Student: The target is an ankyrin repeat domain-containing protein from Halomonas sp. FME63: MTRSYTATDFFQGPQLAMAEAIERNDMEVLRQGAEHGIDLHARGDRQITLMWFALLQENTDAIRTLVELGVH

The starting nanobody, numbered sequentially along its chain, is: QVQLQESGGGLVEAGGSLRLSCLGSGLTSSLFERGWFRQAPGKEREFVASIITSGGSTNYADSVKGRFTISRDNAKNTVYLQMSSLKPEDTAVYYCAGAATSGRGVWGQGTQVTVSS

Folding the sequences together gives this model.
């Protein structure tokens, strides 16, 4: 699977910060975003969600963290 | 532990219909969301459709909305993509995918769909 997807390809605003945290595997930023009311179900460009972005990044920690935060 | 296998791809004329299947094997009950992506030659893989296994909520890319329908048959452990009103720009390898609560992502091997004009 070859790709060069980045957070700025799909997301803007507070969701961009969440996607950037996924890129760098910073799960505490994800948790704090949810705690402060950032919508983790929001759809970015091309209707992609943070969950599918984490899957495209092959980021197991991010997928699990999103599940723990209620994205399922 | 979980594997996904696509089938149903092929050559079809523009305006035609095709149904893709994504058969799951192994611990597929761990997958909370399943979906389809596609990749055309020279392009990046793009989201097509998804379905939440609990409740059946669906999401579609704007480019396929109204033409494609994702559905699930729990008894057969299969997710379907019903494609209609097919266009040449729908030509791509279609991949099914799933996300598990463990954080594991699963991809199928892909099935080719070619829409001739």
């Amino acid at each position: 699977m070859t790709r060069s997807y980045t957070a700025t390809d799909f997301f803007q605003g507070p969701q961009l910060a969440m996607a950037e945290a996924i890129e760098r595997n910073d799960m505490e930023v994800l948790r704090q975003g949810a705690e402060h009311g950032i919508d983790l179900h929001a759809r970015g460009d091309r209707q992609i969600t943070l969950m599918w972005f984490a899957l495209l990044q092959e980021n197991t920690d991010a997928i699990r963290t999103l599940v723990e935060l209620g994205v399922h | 532990q979980v594997q996904l296998q696509e089938s149903g791809g092929g050559l079809v004329e523009a305006g035609g219909s095709l149904r893709l299947s994504c058969l799951g094997s192994g611990l597929t009950s761990s997958l909370f969301e399943r979906g389809w992506f596609r990749q055309a030659p020279g392009k990046e893989r793009e989201f097509v459709a998804s379905i939440i296994t609990s409740g059946g909520s669906t999401n579609y890319a704007d480019s396929v909305k109204g033409r494609f329908t994702i559905s699930r048959d729990n008894a057969k452990n299969t997710v379907y993509l019903q494609m209609s009103s097919l266009k040449p720009e729908d030509t791509a390898v279609y991949y099914c995918a799933g996300a598990a609560t463990s954080g594991r992502g699963v991809w199928g091997q892909g099935t080719q769909v070619t829409v001739s004009s």

Tutor: All the structures and binding outcomes here are computed, and none has been measured.

Student: Would you keep the N59T design or drop it?

Tutor: Predicted binding hardly shifts, so the starting design stays the incumbent. In CDR2, Asn59 hydrogen-bonds to the target's Arg43 and Gln47 backbone. Threonine keeps the first bond and trades the second for packing against Gln47. The binder's Phe37 and Phe47 gain contact with target Ile48, while its Thr101 leaves target Val67, so the changes may cancel.

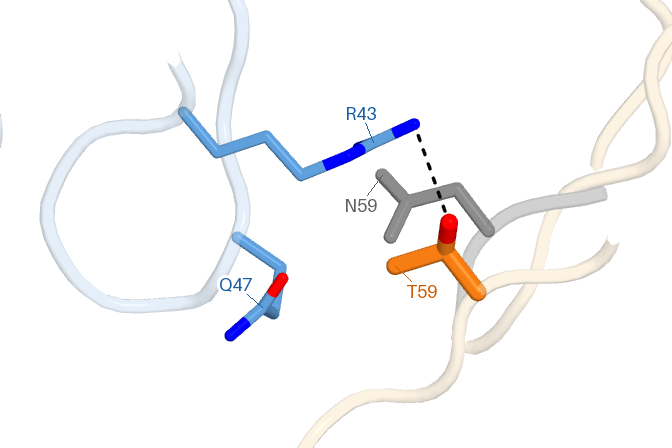
N59T, with the old side chain in gray, the new one in orange and target Arg43 and Gln47 in blue. Each close-up shows one of several predicted models, with close polar atoms joined by dashes; a bond that most other predictions lack is treated as absent in the text.

Student: Tell me if E33F compromises binding.

Tutor: Yes, severely, according to the prediction. Glu33 in CDR1 lies against the target's Trp52 and hydrogen-bonds to it. Phenylalanine cannot make that bond, which may be the trouble, but the model finds no reliable pose to inspect.

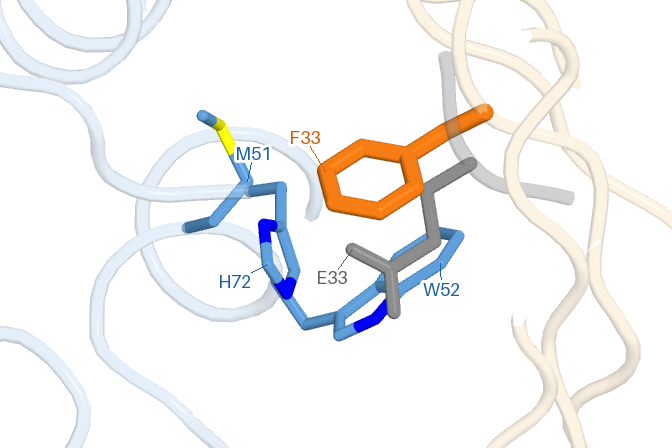
E33F beside target Met51, Trp52 and His72.

Student: Is N59S bad news for binding?

Tutor: Yes, predicted binding suffers, and the nanobody's placement becomes uncertain. Serine has a hydroxyl, as threonine does, but may be too small to cover the target's Arg43 as asparagine and threonine do.

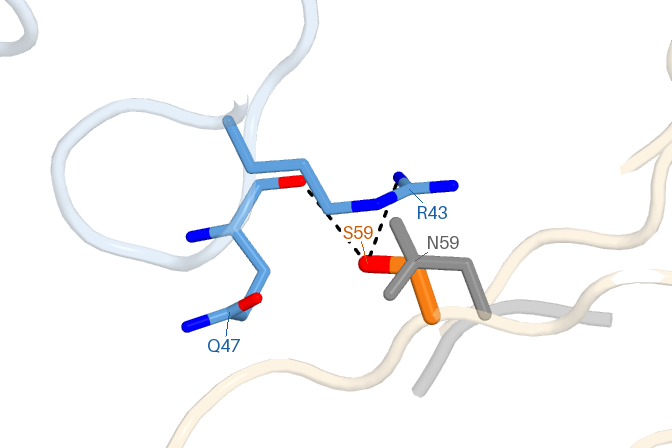
N59S near target Arg43 and Gln47.

Student: How does predicted affinity change with G35N?

Tutor: It falls sharply. Gly35 in CDR1 only grazes the target's Trp52. No dependable pose emerges with asparagine, so I can only infer that having no side chain here leaves room for the tryptophan ring.

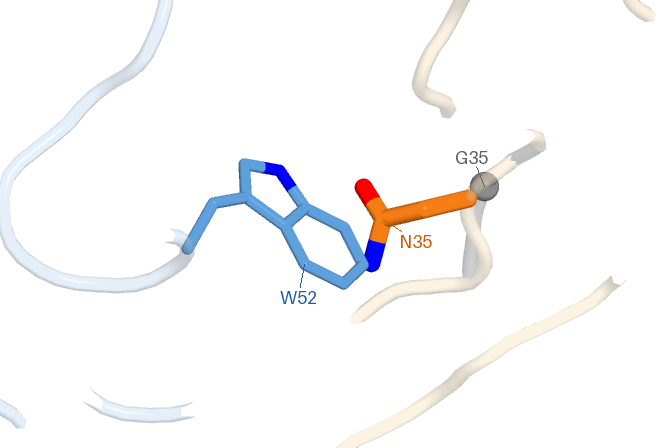
G35N laid onto the earlier design's pose, beside target Trp52.

Student: What does A100Y do to the strength of the complex?

Tutor: It greatly weakens the modelled complex. Ala100 in CDR3 just brushes the target's Ile63. A bulky tyrosine might disturb the loop, but without a trustworthy pose the contacts cannot tell us.

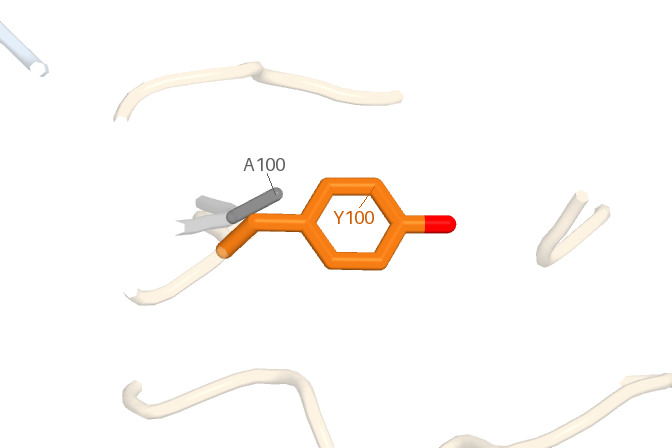
A100Y, with no target residue close enough to be drawn.

Student: Would you keep A99L?

Tutor: Keep it; predicted binding improves, making this the incumbent. Ala99 in CDR3 scarcely reaches the target's Leu55, whereas leucine nestles against Met51, Trp52, Leu55 and Ile63. The binder's Phe37 also gains target Ile48. Covering that hydrophobic patch seems to outweigh the loss of the hydrogen bond from binder Asn59 to target Arg43.

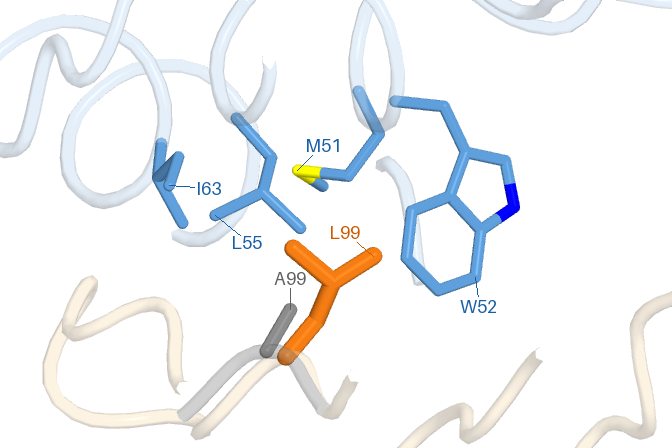
A99L among target Met51, Trp52, Leu55 and Ile63.

Student: Does G103M compromise binding?

Tutor: Yes, the predicted loss is large. Gly103 in CDR3 skims the target's Thr60, Ile63 and Arg64, and methionine skims only the first two. Those faint contacts don't explain the drop; perhaps the loop needs glycine's backbone freedom.

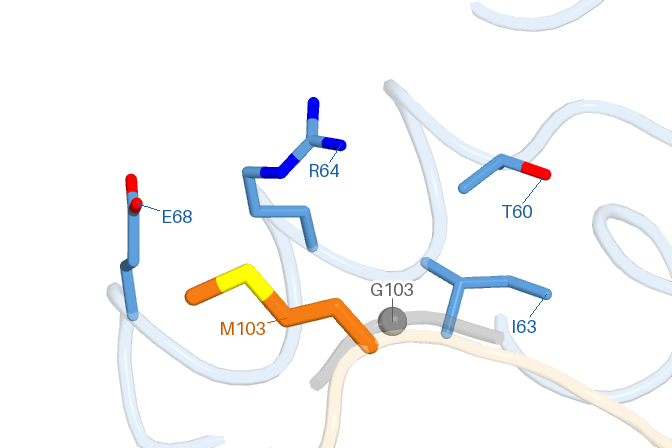
G103M near target Thr60, Ile63, Arg64 and Glu68.

Student: Is A97V bad news?

Tutor: Yes, binding is expected to suffer. Ala97, at the base of CDR3, rests on the target's Trp52. Valine keeps that contact and adds Leu55, while the binder's Phe47 reaches Trp52 and its Asn59 regains the bond to Arg43. The added contacts don't account for a loss, though a branched side chain may fit this spot awkwardly.

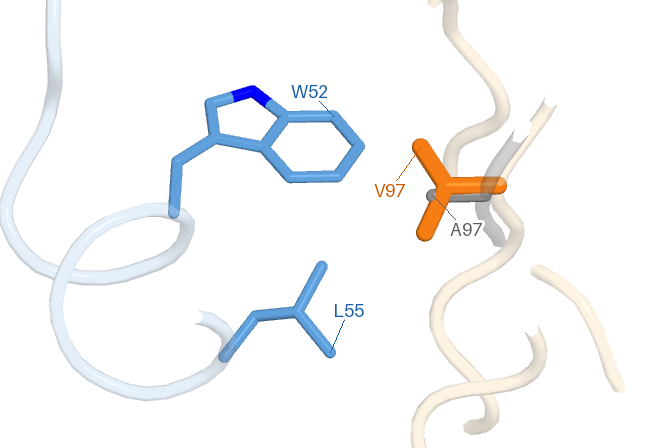
A97V beside target Trp52 and Leu55.

Student: Describe the change in predicted affinity from R34M.

Tutor: It rises, and Met34 joins Leu99 in the incumbent. Arginine and methionine at this CDR1 position both make only glancing contact with the target's Trp52, so the interface offers no explanation. This position usually points into a nanobody's core, where an uncharged methionine might better support its neighbor Glu33.

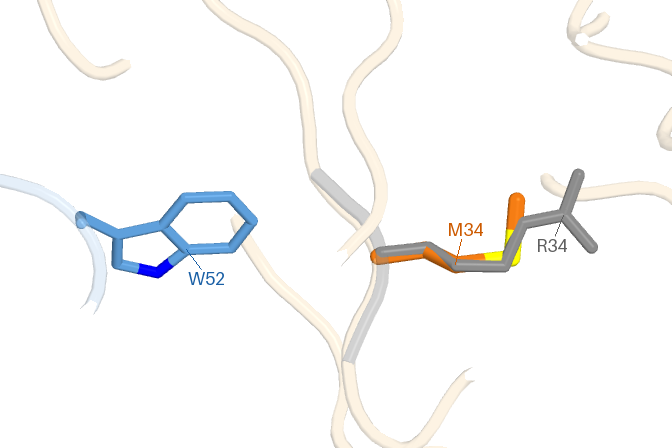
R34M near target Trp52.

Student: What does A97S do to the complex?

Tutor: It makes it much weaker in the model. Alanine's methyl group sits against the target's Trp52, but the polar serine hardly meets Trp52 or Leu55. Taken with the valine result, this suggests the position needs to be both small and nonpolar.

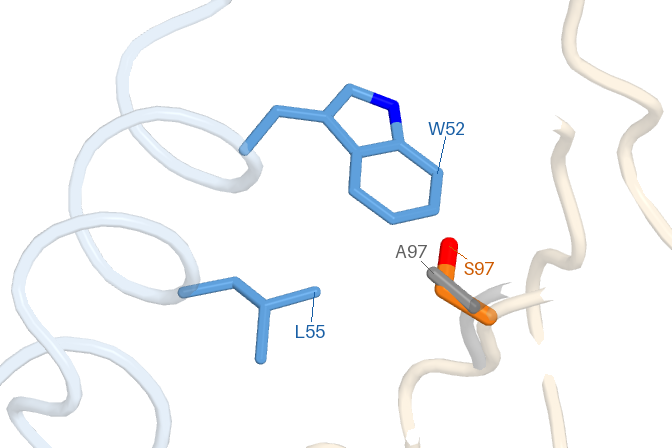
A97S beside target Trp52 and Leu55.

Student: Would you keep or drop the reversal, L99A?

Tutor: Drop it; predicted binding declines. Leucine's packing against the target's Met51, Trp52 and Leu55 dwindles to a light touch on Leu55, supporting the idea that filling this patch matters. The binder's Asn59 gains a bond to the target's Gln47 backbone, but its Arg45 stops packing against target Tyr5, and its Lys65 nears the like-charged Arg43.

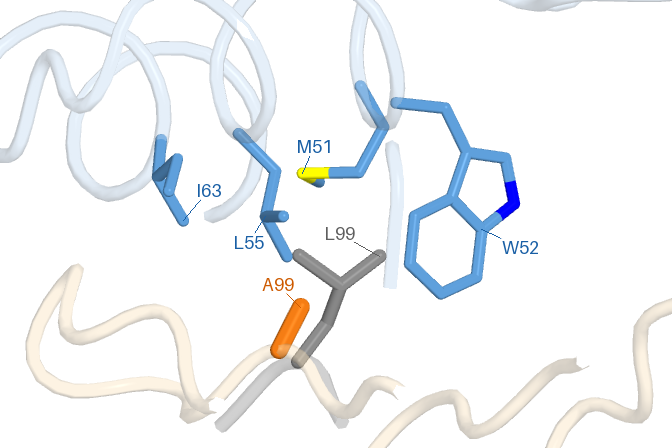
L99A among target Met51, Trp52, Leu55 and Ile63.

Student: Tell me whether E33D compromises binding.

Tutor: It does, heavily, in the prediction. Aspartate keeps the charge and still lies against the target's Trp52, but loses the hydrogen bond, probably because it is one carbon shorter. The binder's Phe37 also loses target Ile48, and a new bond from its Asn59 to the Gln47 backbone doesn't compensate.

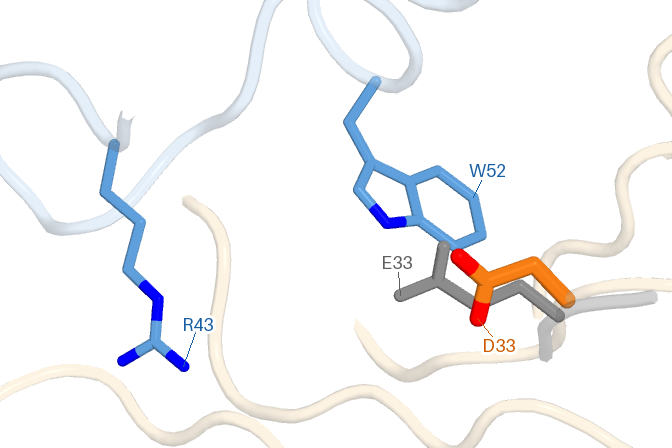
E33D near target Arg43 and Trp52.

Student: And is S50N bad news for binding?

Tutor: Yes, predicted binding drops a long way. Ser50 in CDR2 tucks against the target's Trp52. Asparagine gives that up and hydrogen-bonds to the target's Arg43, while binder Arg45 loses its packing on target Tyr5. The new bond seems a poor exchange for a close fit around the tryptophan.

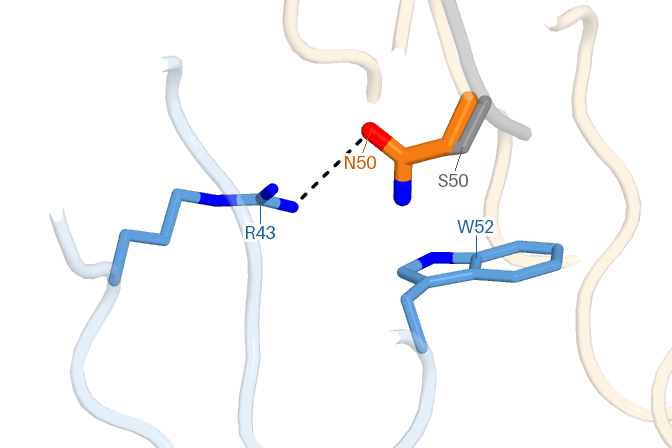
S50N with target Arg43 and Trp52.

Student: What happens to predicted affinity with N59L?

Tutor: It falls. Leucine leans on the target's Arg43, as the incumbent's asparagine does, but offers no polar group to that charged neighbor. The binder's Asp62 gains a backbone hydrogen bond with target Gln47, while its Phe37 loses target Ile48. Either the lost polarity or that lost packing could be responsible.

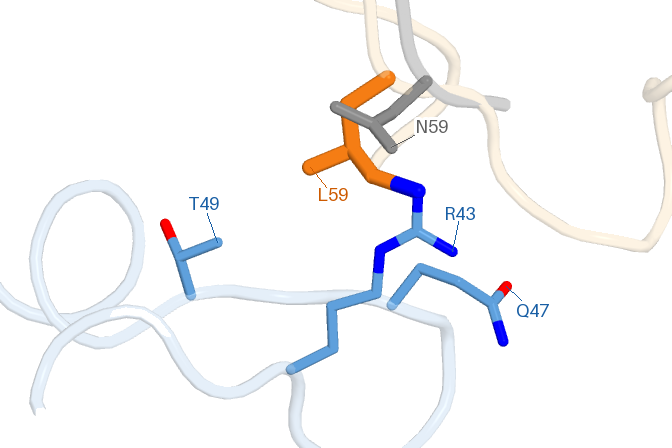
N59L near target Arg43, Gln47 and Thr49.

Student: What does E33I do to the strength of the complex?

Tutor: It weakens the predicted complex drastically, leaving no convincing pose. Isoleucine cannot hydrogen-bond to the target's Trp52. Phenylalanine, aspartate and isoleucine all fare badly here, which suggests that glutamate's reach and its polar tip are needed together.

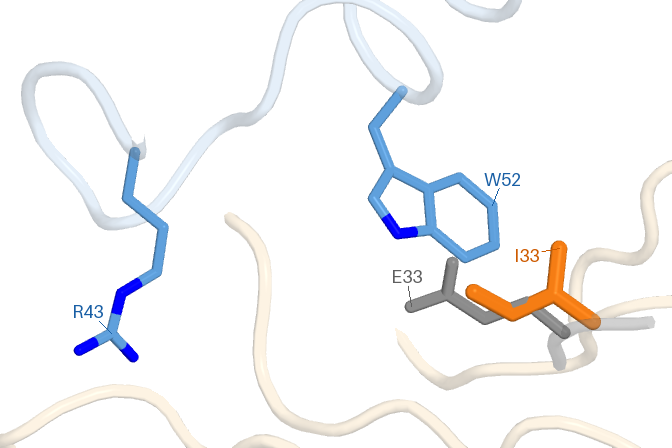
E33I near target Arg43 and Trp52.

Student: Would you keep N59T on the present incumbent?

Tutor: Keep it; predicted binding improves, and this becomes the incumbent. Here Asn59 only rests against the target's Arg43. Threonine adds a hydrogen bond to it and packs against Gln47, and the binder's Glu33 gains a salt bridge with Arg43. The same replacement is neutral in the starting design, perhaps because asparagine already makes hydrogen bonds there.

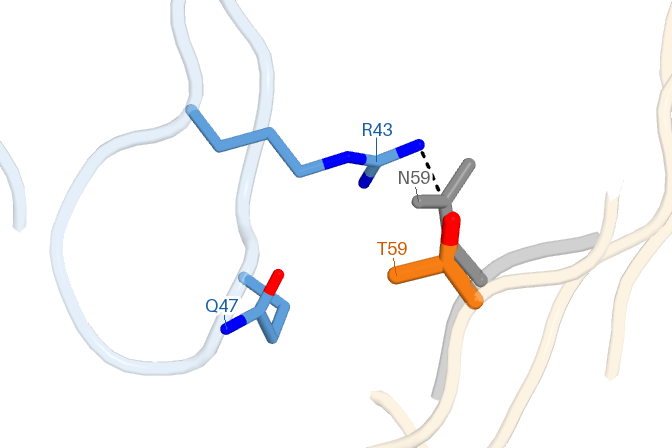
N59T with target Arg43 and Gln47.

Student: Does G105L compromise binding?

Tutor: Yes, by a wide margin in the model. Gly105 in CDR3 lightly touches the target's Leu55 and Ile63. Those hydrophobic neighbors might seem to suit leucine, but no reliable pose results. It may lack room or distort the loop.

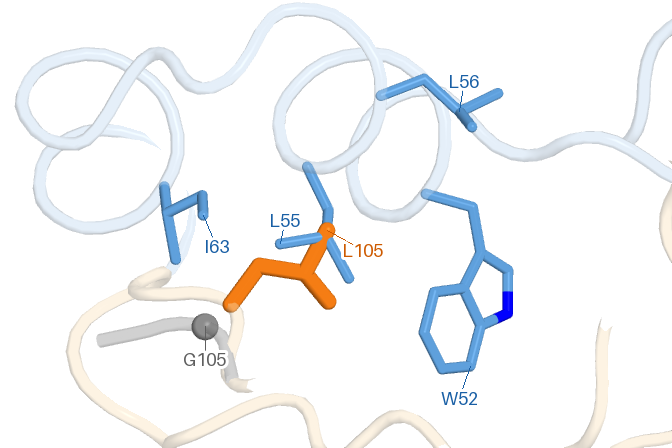
G105L laid onto the earlier design's pose, near target Trp52, Leu55, Leu56 and Ile63.

Student: Is A100S bad news for binding?

Tutor: No, good news: predicted binding rises, and Ser100 is carried forward. Both alanine and serine merely brush the target's Val67, so contacts don't explain the gain. Unlike tyrosine, serine stays small, and its hydroxyl may suit an exposed stretch of CDR3.

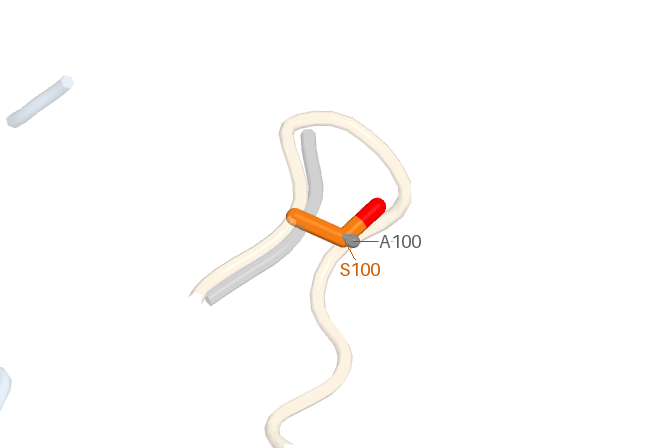
A100S, with no target residue near enough to be shown.

Student: Which design is best overall?

Tutor: The one carrying R34M+N59T+A99L+A100S. It is predicted to bind far better than the start, with a confidently modelled interface.

Its sequence is: QVQLQESGGGLVEAGGSLRLSCLGSGLTSSLFEMGWFRQAPGKEREFVASIITSGGSTTYADSVKGRFTISRDNAKNTVYLQMSSLKPEDTAVYYCAGLSTSGRGVWGQGTQVTVSS

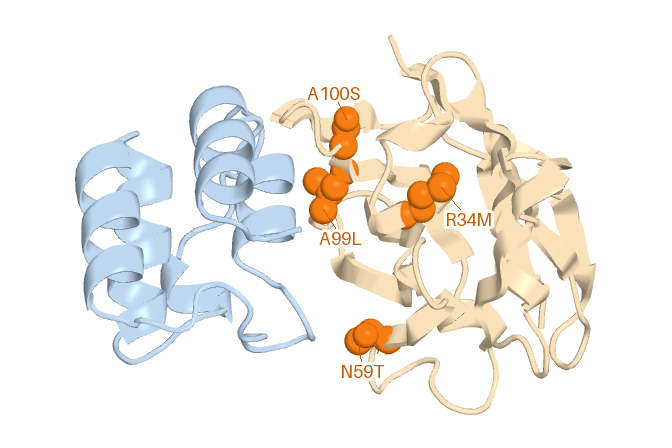
The final complex, with the target in pale blue, the binder in pale orange and the side chains that differ from the start as orange spheres.

Student: So what does this target want from a binder?

Tutor: The predictions favor a close fit around the target's Trp52 and its helical neighbors Met51, Leu55 and Leu56. On the binder, that means leucine at 99 to fill the patch, alanine at 97, serine at 50 and glycine at 35. The binder's Phe32, Phe37, Phe47 and Trp107 add aromatic packing, and its Glu44 and Arg45 meet target Tyr5, though none of these is varied.

Polar contacts need the right reach. The models favor glutamate at binder position 33, bonding to both Trp52 and Arg43 of the target, and threonine at 59, which combines a hydrogen bond to Arg43 with packing against Gln47. Methionine at 34 and serine at 100 also help, possibly indirectly.

The predictions argue against shortening Glu33 or making it hydrophobic, serine or leucine at 59, extra bulk or polarity at 97, asparagine at 35 or 50, and large side chains at 100, 103 or 105.